# A nanobody against a sigma-70 region 4 protein

Let me begin with the surface that the binder covered. It was a mostly helical face, where tyrosines and aliphatic side chains lay among acidic and basic ones, and it belonged to an RNA polymerase sigma-70 region 4 domain-containing protein from Erysipelotrichales.

The target sequence, possibly a single domain of that protein, was: MATLAERKEYLENELRSYRYIVDQCYRWEQVIVNAEIAIYGVSSPHAKDVIYENAGDPYECKYNSLYEDIKKAKVQLLIWQPRRQWIEERLGTLNQEEYQAIKYYYVLKQSQDWIADVLQIGRRTVQRRIDKAIEKMLNF

The binder was a 116-residue nanobody that started as: QLQLVESGGGLVQAGGSMRLSCAASGSFKYNNVGWHRQAPGKQRELVAAIDYDSTYYDDSVKGRFTISRDNTKNTVYLQMNSLKVEDTAVYYCARAEIGGEEYRYWGQGTQVTVSS

Computed backbone of the complex, before any changes:
């Protein structure tokens, strides 16, 4: 059974990883887009529906490789998209002030002093907003 | 997969009004969403953008265009009033990731044509 402290640490680590997680989603989405463009640009609109029975043709090997790229990317997205959704659902519980504090502190990795200066508020107010935001996200 | 779909474009007379919609298949409550436009032979330009509760408007459309968001429908709107012929363009909706600076996800565009 995870303690409150362990659950908090997990949430914080996911927030700090958010950009990486989103970048992984985008990377694999682009693999699919690029492979589909290559398939359409090489042959007829029906190429992806054709069953290729003779794999000795270099152009058929190229299509097989592109289909494998799509398959791999879809498997990868099954790993990354749930992690992204988990974070974004929790961010959705925050009001504007809480959201700004979490974004600056965890996603953009700015110091609390920097945040206080940019937002024109006290350091204690920054910490209070972060604490409330974390509490809300833990209670999702 | 998150997708953006624009709708609401068409033909309108100068001085008229039109509302564009950008629907998403998933939540984008905190994402920066921007309406861009591209006239023939011109570069694509940002027209209006909405972050959580902040908005931006290009000087050429201030006072005439209003961007808004309905999070229950995962839809961003661009209300265009007092339309001018120079507003004629393909309008695209695009989304940036939270904390990101670039618009990564783009819709296919909707044509807006303003006739005199």
């Amino acid at each position: 059974m995870a303690t409150l402290a362990e659950r908090k640490e997990y949430l914080e680590n996911e927030l700090r990883s958010y950009r990486y997680i989103v970048d992984q989603c985008y990377r694999w989405e682009q693999v699919i887009v690029n492979a589909e463009i290559a398939i359409y640009g090489v042959s007829s609109p029906h190429a992806k529906d054709v069953i290729y029975e003779n794999a000795g043709d270099p152009y058929e090997c190229k299509y097989n490789s592109l289909y494998e790229d799509i398959k791999k990317a879809k498997v990868q997205l099954l790993i990354w998209q749930p992690r992204r959704q988990w974070i974004e659902e929790r961010l959705g519980t925050l009001n504007q002030e809480e959201y700004q504090a979490i974004k600056y502190y965890y996603v953009l990795k700015q110091s609390q002093d920097w945040i206080a200066d940019v937002l024109q508020i006290g350091r204690r107010t920054v910490q209070r907003r972060i604490d409330k935001a974390i509490e809300k996200m833990l209670n999702f | 997969q998150l997708q953006l779909v624009e709708s609401g474009g068409g033909l309108v007379q100068a001085g008229g009004s039109m509302r564009l919609s950008c629907a998403a298949s998933g939540s984008f409550k905190y994402n920066n969403v921007g309406w861009h436009r591209q006239a023939p032979g011109k570069q694509r330009e940002l027209v209006a953008a909405i972050d959580y509760d902040s908005t931006y408007y290009d000087d050429s459309v201030k006072g005439r265009f209003t961007i808004s968001r309905d999070n229950t429908k995962n839809t961003v709107y661009l209300q265009m009033n007092s339309l001018k012929v120079e507003d004629t363009a393909v309008y695209y909706c695009a989304r940036a990731e939270i904390g990101g600076e670039e618009y990564r996800y783009w819709g296919q565009g909707t044509q807006v044509t303003v006739s005199s």

I have numbered residues sequentially along each chain, with no antibody scheme. All the structures came from a model, and the effects on binding were predicted from them rather than measured. At each step, a script made mutations in the best design so far, which I will call the parent sequence.

## The binder's loops across the helical face

The first step paired Y30N in CDR1 with D53G in CDR2. Binder Y30 had rested against target L91 and Y99 and hydrogen-bonded to the backbone of L94, while binder D53 lay against target Q96. Together, the mutations left predicted affinity about where it was, so the parent sequence stayed. Both new residues only grazed the target, but binder Y52 picked up contacts with target L94, N95 and Y99. Gains and losses may have cancelled.

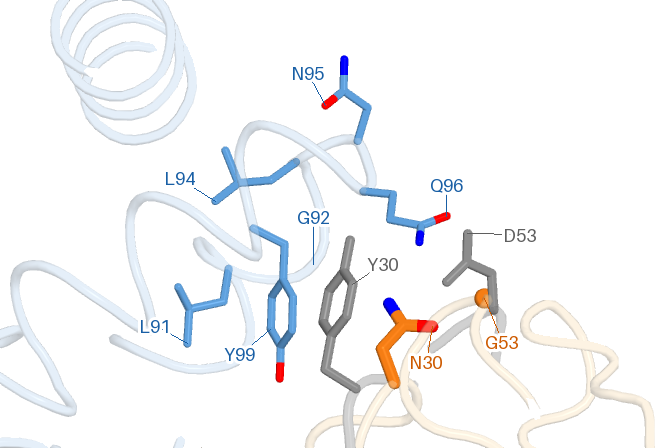
Y30N and D53G are shown near target L91, L94, Q96 and Y99, with old side chains gray, new ones orange and target residues blue. These views use one predicted model apiece and draw its polar contacts as dashes; the text follows the consensus of the predictions, so the two can differ.

Next came D51S in CDR2 and G99L in CDR3. Binder D51 had just brushed target K103, and binder G99 had skimmed target R19, K103, V107 and L108. Per the model, the pair probably impaired recognition severely, and it was dropped. No reliable bound arrangement emerged. Perhaps leucine needed room that glycine had not, though I could not separate that from the loss of the aspartate.

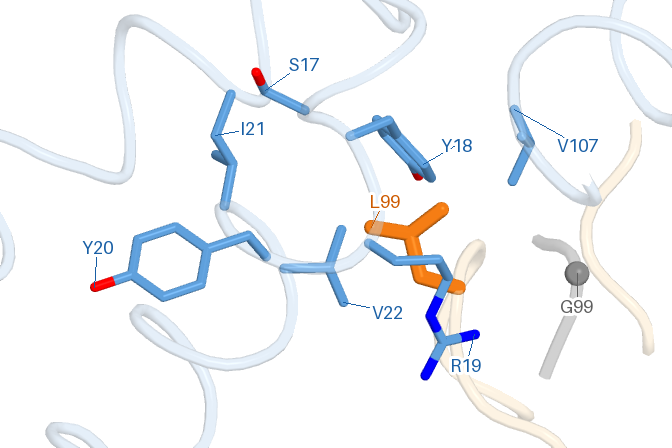
G99L is overlaid on the parent's pose, near target Y18, R19, V22 and V107.

Step three was R104I alone, in CDR3. The arginine had formed a salt bridge with target D23 and leaned on Y26, although it also sat near the target's positively charged R19. The predicted outcome, compared with the parent sequence, was a large loss. The model could not place this variant with confidence. Isoleucine has neither arginine's reach nor its charge, so the salt bridge had plausibly outweighed any repulsion.

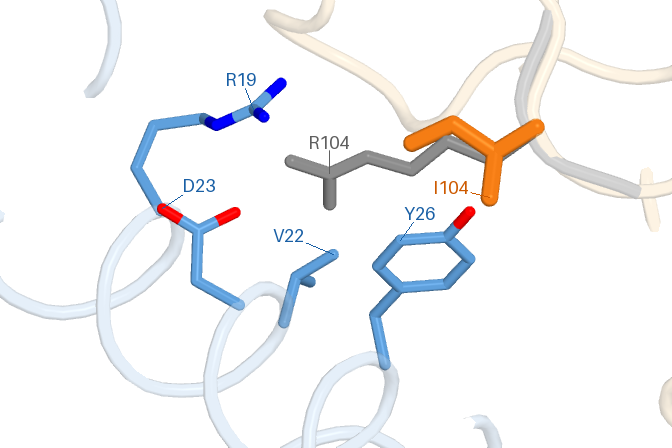
R104I is laid onto the parent's pose beside target R19, V22, D23 and Y26.

Step four introduced tryptophans, Y30W and E97W. Binder Y30 had touched target L91, L94 and Y99. In CDR3, E97 had lain against target V22 and made a salt bridge with R84, close to the like-charged E88. As far as predicted binding went, the pair was detrimental. Binder W30 hydrogen-bonded with target L91 and Y99 and also reached N95 and Q96, while binder W97 met target R19, V22 and V107. The salt bridge was gone, as was the packing of binder Y105 against target E29. The bulky rings may have disturbed the fit, and neither was kept.

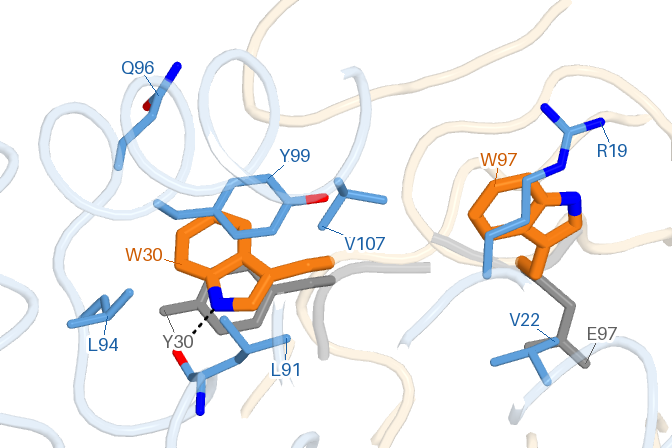
Y30W and E97W appear among target R19, V22, L91, Q96, Y99 and V107.

Then came Y30E with R104H, replacing the binder's tyrosine on target L91 and Y99 and its arginine on target D23 and Y26. Computed against the parent sequence, the outcome was strongly negative for binding. There was no dependable structure to inspect. Histidine, shorter and mostly uncharged, was probably a poor partner for the target's aspartate, and the new glutamate may have added a cost of its own.

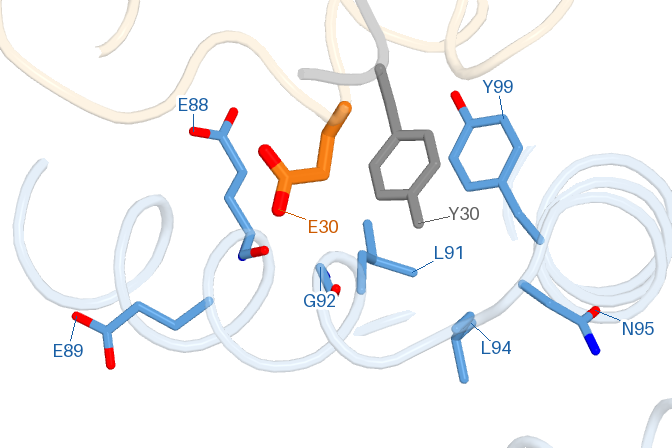
Y30E is shown with target E88, E89, L91, L94 and Y99.

Step six combined D51W, E97I and R104I. Binder D51 had lightly touched target K103, while binder E97 and R104 had formed salt bridges with target R84 and D23, respectively. These changes sharply decreased predicted affinity, and the binder's placement became uncertain. Since R104I had done similar damage alone, we learned little about its companions.

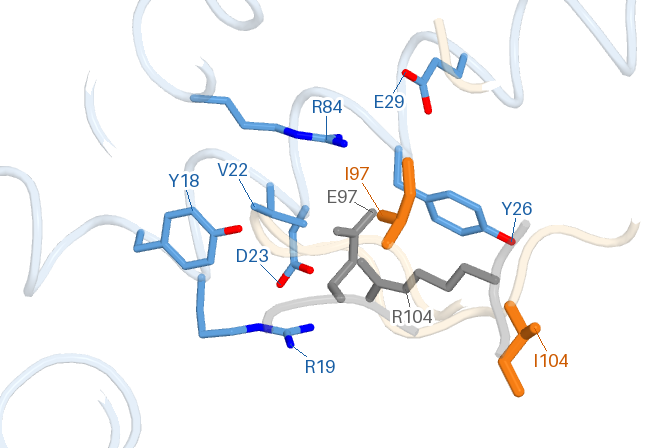
E97I and R104I are superimposed on the parent's pose, near target V22, D23, Y26 and R84.

Step seven tried Y52H, at a CDR2 residue that lay against target Q96, along with R104Y, at the partner of target D23 and Y26. By the model's account, recognition probably suffered badly. Again no trustworthy pose resulted. A tyrosine could in principle stack against target Y26, but it offered no positive charge, which may explain the result. The share owed to Y52H remained unknown.

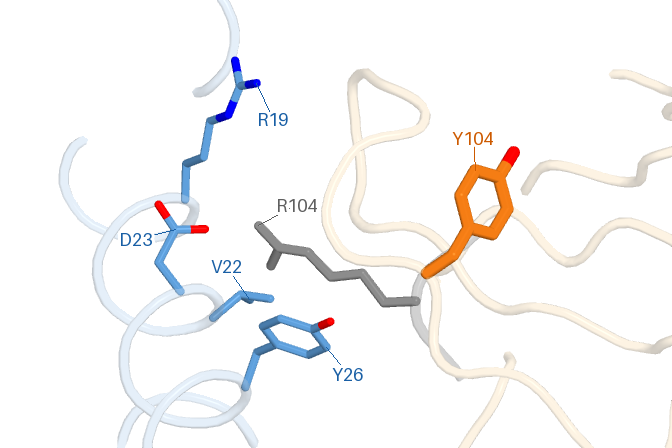
R104Y is drawn beside target R19, V22, D23 and Y26.

## Around target L91 and Y99

Step eight, still on the starting sequence, was Y30F. The binder's tyrosine had set its ring against target L91 and Y99 and hydrogen-bonded to the L94 backbone. The predicted binding outcome was a wash, and the parent sequence was retained. Binder F30 kept only the contact with target Y99, which suggested that the tyrosine's hydroxyl had contributed little on balance.

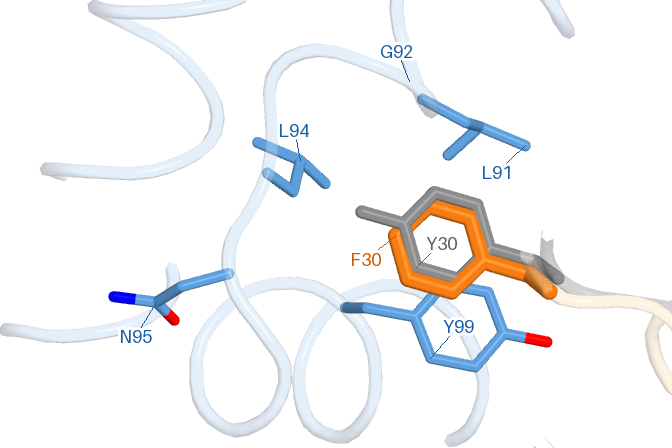
Y30F appears with target L91, G92, L94, N95 and Y99.

Step nine changed neighbours in CDR3, A96L and I98F. Binder A96 had made no consistent target contact, whereas I98 had nestled against target Y18, Y99 and K103, its backbone hydrogen-bonding to target R19. For modelled binding, the combination was detrimental. Binder L96 still had no regular partner. Binder F98 additionally reached target L91, I102 and V107 but lost the hydrogen bond, and binder D51 and Y52 also gained contacts. So a variant could touch more and fare worse, possibly because the added bulk strained the loop.

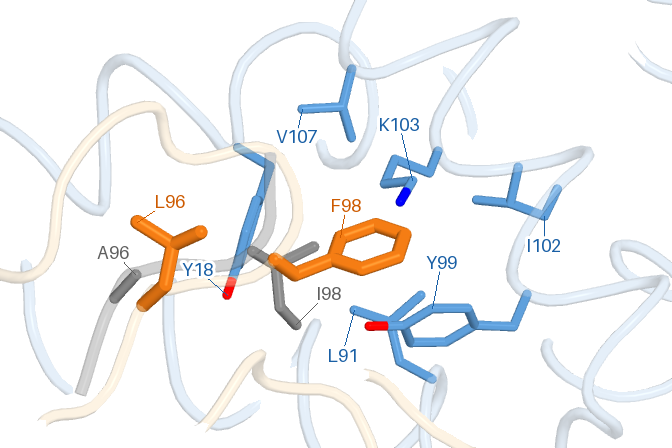
I98F and A96L are shown with target Y18, L91, Y99, I102, K103 and V107.

Step ten brought together Y52H, I98L and Y105T. Binder Y52 had touched target Q96, and binder I98 had touched target Y18, Y99 and K103. In CDR3, Y105 had rested on target Y26 and E29, hydrogen-bonding to the latter. The computed comparison with the parent sequence came out heavily negative. Without a credible pose, I could not tell which mutation was responsible.

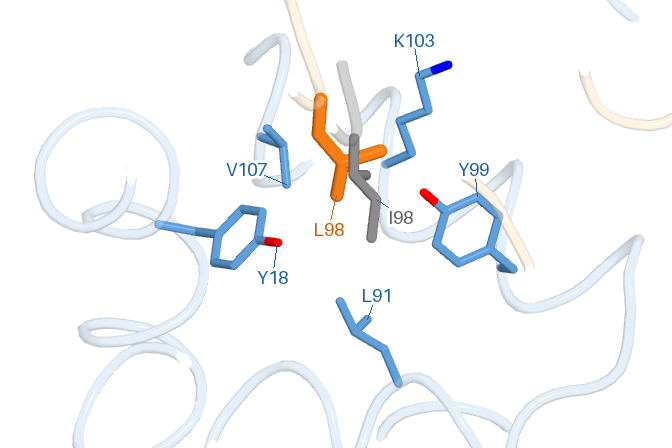
I98L is seen among target Y18, L91, Y99, K103 and V107.

Step eleven was Y30N by itself, removing the binder's ring from target L91 and Y99 along with its bond to the L94 backbone. This change increased predicted affinity, and the variant became the parent sequence. Binder N30 hydrogen-bonded to the backbone of target E88 and, through its own backbone, to target Y99. Meanwhile, binder Y52 took over the bond to target L94 and settled against Y99. The small amide may have made room for that ring while finding partners of its own. Looking back, D53G had probably masked this benefit in the first step.

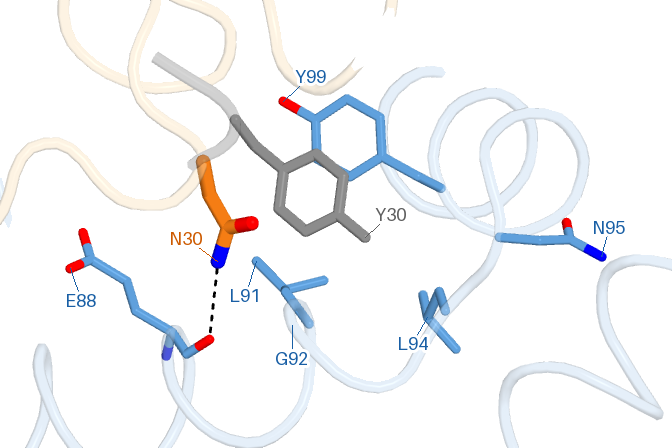
Y30N is drawn near target E88, L91, L94 and Y99.

## The end of CDR3 and the CDR2 edge

Step twelve was Y105V. In the parent sequence, this binder tyrosine lay on target Y26 and hydrogen-bonded to target E29. According to the model, the mutation probably weakened recognition a great deal, so the tyrosine stayed. Valine made no lasting contact with the target. It was presumably too short to span the gap, and it had no hydroxyl to offer.

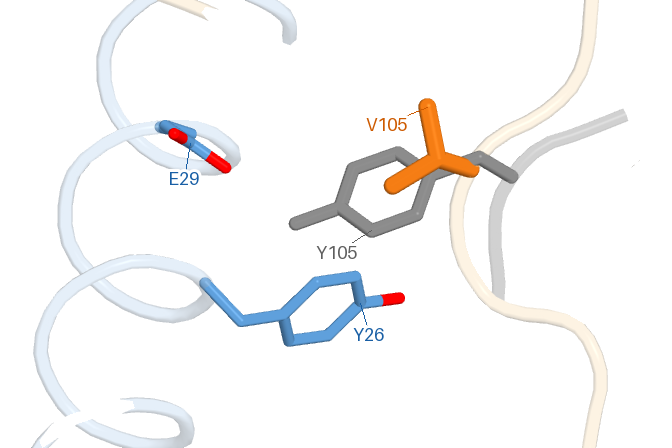
Y105V is shown beside target Y26 and E29.

Step thirteen made D53E and Y56K, both in CDR2. Binder D53 had leaned on target Q96 with a backbone hydrogen bond, while binder Y56 had no consistent contact. Relative to the parent sequence, the predicted outcome was a gain, and both mutations were carried forward. Yet binder E53 did what the aspartate had done, K56 found no regular partner, and N30 lost its backbone bond to target Y99. The contacts did not explain this one.

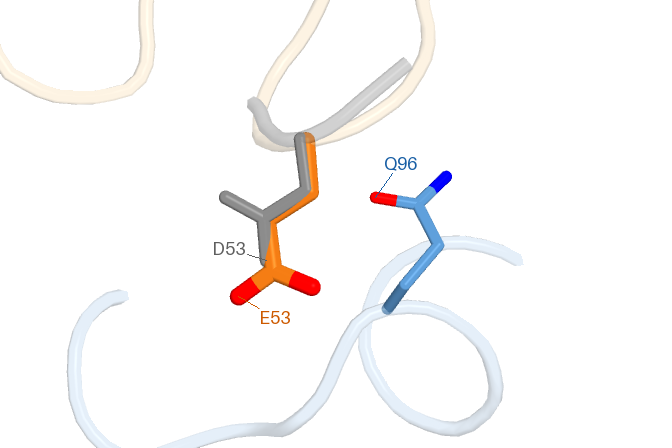
D53E appears next to target Q96.

## Across target Y18, E88 and Y99

Step fourteen combined N31F in CDR1 with E97P and I98A in CDR3. Binder N31 had only grazed target R84 and E88. Binder E97 had touched target V22 and paired with R84 near E88, and binder I98 had sat against target Y18, Y99 and K103. As far as predicted binding went, the set was beneficial, and it gave us a new parent sequence.

The binder shifted on the target. Its F31 lay against target E88 and L91, its P97 against target Y18 and V22, and its A98 against target Y18 and Y99, with a backbone hydrogen bond to Y18. Binder K29 and N30 gained bonds to the target backbone, while binder D51 lost its links to target Y99 and K103, and binder Y52 its bond to target L91. Compact CDR3 side chains may have let CDR1 seat more snugly, but no single mutation could take the credit.

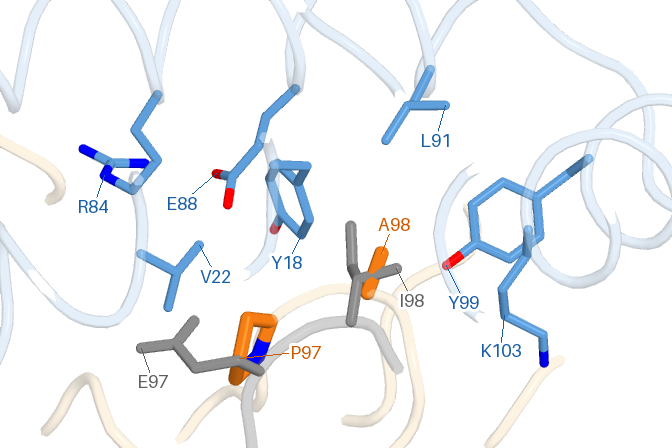
I98A and E97P are shown with target Y18, V22, R84, E88 and Y99.

Step fifteen made F31N, R95H and Y105S. Binder F31 had covered target E88 and L91. In CDR3, R95 had formed a salt bridge with target E88 near the like-charged R84, and binder Y105 by now rested on that same target arginine. Computed against the parent sequence, the result was strongly negative for binding, and it was set aside. The model found no convincing placement. Removing aromatic rings and a charge together probably left this patch with too little support.

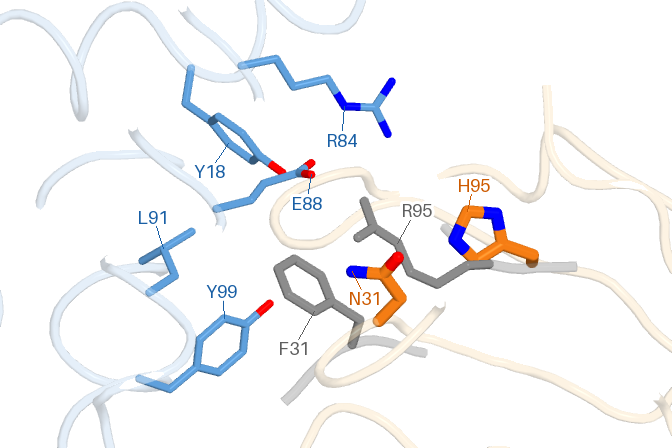
F31N and R95H are drawn with target Y18, R84, E88, L91 and Y99.

Step sixteen was N30G with Y52G. Binder N30 had hydrogen-bonded to the backbones of target L91 and L94, and had both touched and bonded to target Y99. Binder Y52 had lain across target Q96, Y99 and Q100, with a hydrogen bond to K103. The change greatly decreased predicted affinity, and the parent sequence stood. Binder G30 scarcely reached target Y99, and G52 scarcely reached target Q96, although binder E53 regained contact there. Lost side-chain interactions were the likely cause, perhaps compounded by floppier loops.

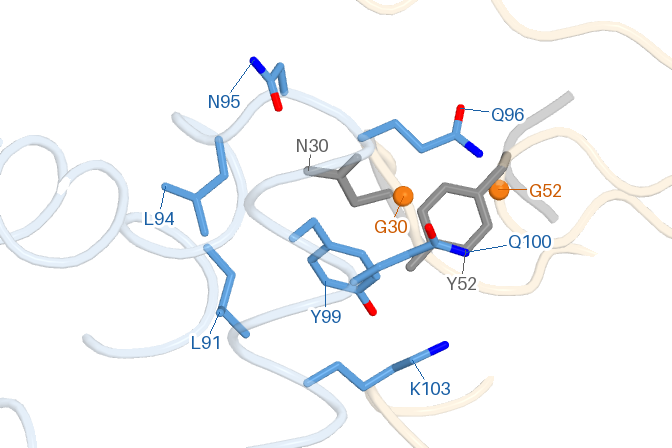
N30G and Y52G appear near target L91, L94, Q96, Y99, Q100 and K103.

## The whole interface

The best design overall came from step fourteen. It carried Y30N, N31F, D53E, Y56K, E97P and I98A, had a confidently modelled interface, and was predicted to bind far better than the start.

Its sequence was: QLQLVESGGGLVQAGGSMRLSCAASGSFKNFNVGWHRQAPGKQRELVAAIDYESTKYDDSVKGRFTISRDNTKNTVYLQMNSLKVEDTAVYYCARAPAGGEEYRYWGQGTQVTVSS

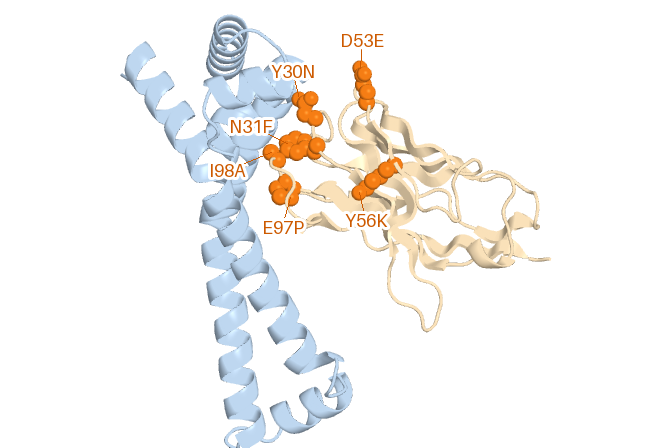
The final complex is shown with the target pale blue, the binder pale orange and the side chains that differ from the start as orange spheres.

So what did this target want from a binder? The predictions favored arginine at binder position 104, paired with target D23 and resting on Y26, and tyrosine at binder 105, which finished against target R84. At binder 30 they favored asparagine, a small side chain able to hydrogen-bond to the target backbone. Each of those preferences had a single mutation behind it.

The others rested on combined mutations, so I would hold them more loosely. The predictions favored aromatic rings at binder 31, against target E88 and L91, and at binder 52, across target Q96, Y99 and Q100. They also favored arginine at binder 95, facing target E88, and compact proline and alanine at binder 97 and 98, against target Y18. Binder E53 and K56 arrived together without a clear structural explanation.

What the predictions disfavored was giving up the arginine at binder 104, shortening 105, or stripping 30 and 52 to glycine together. Variants that added bulk within binder positions 96 to 99 also fared worse, though always alongside other changes, and even when the larger side chain touched more of the target.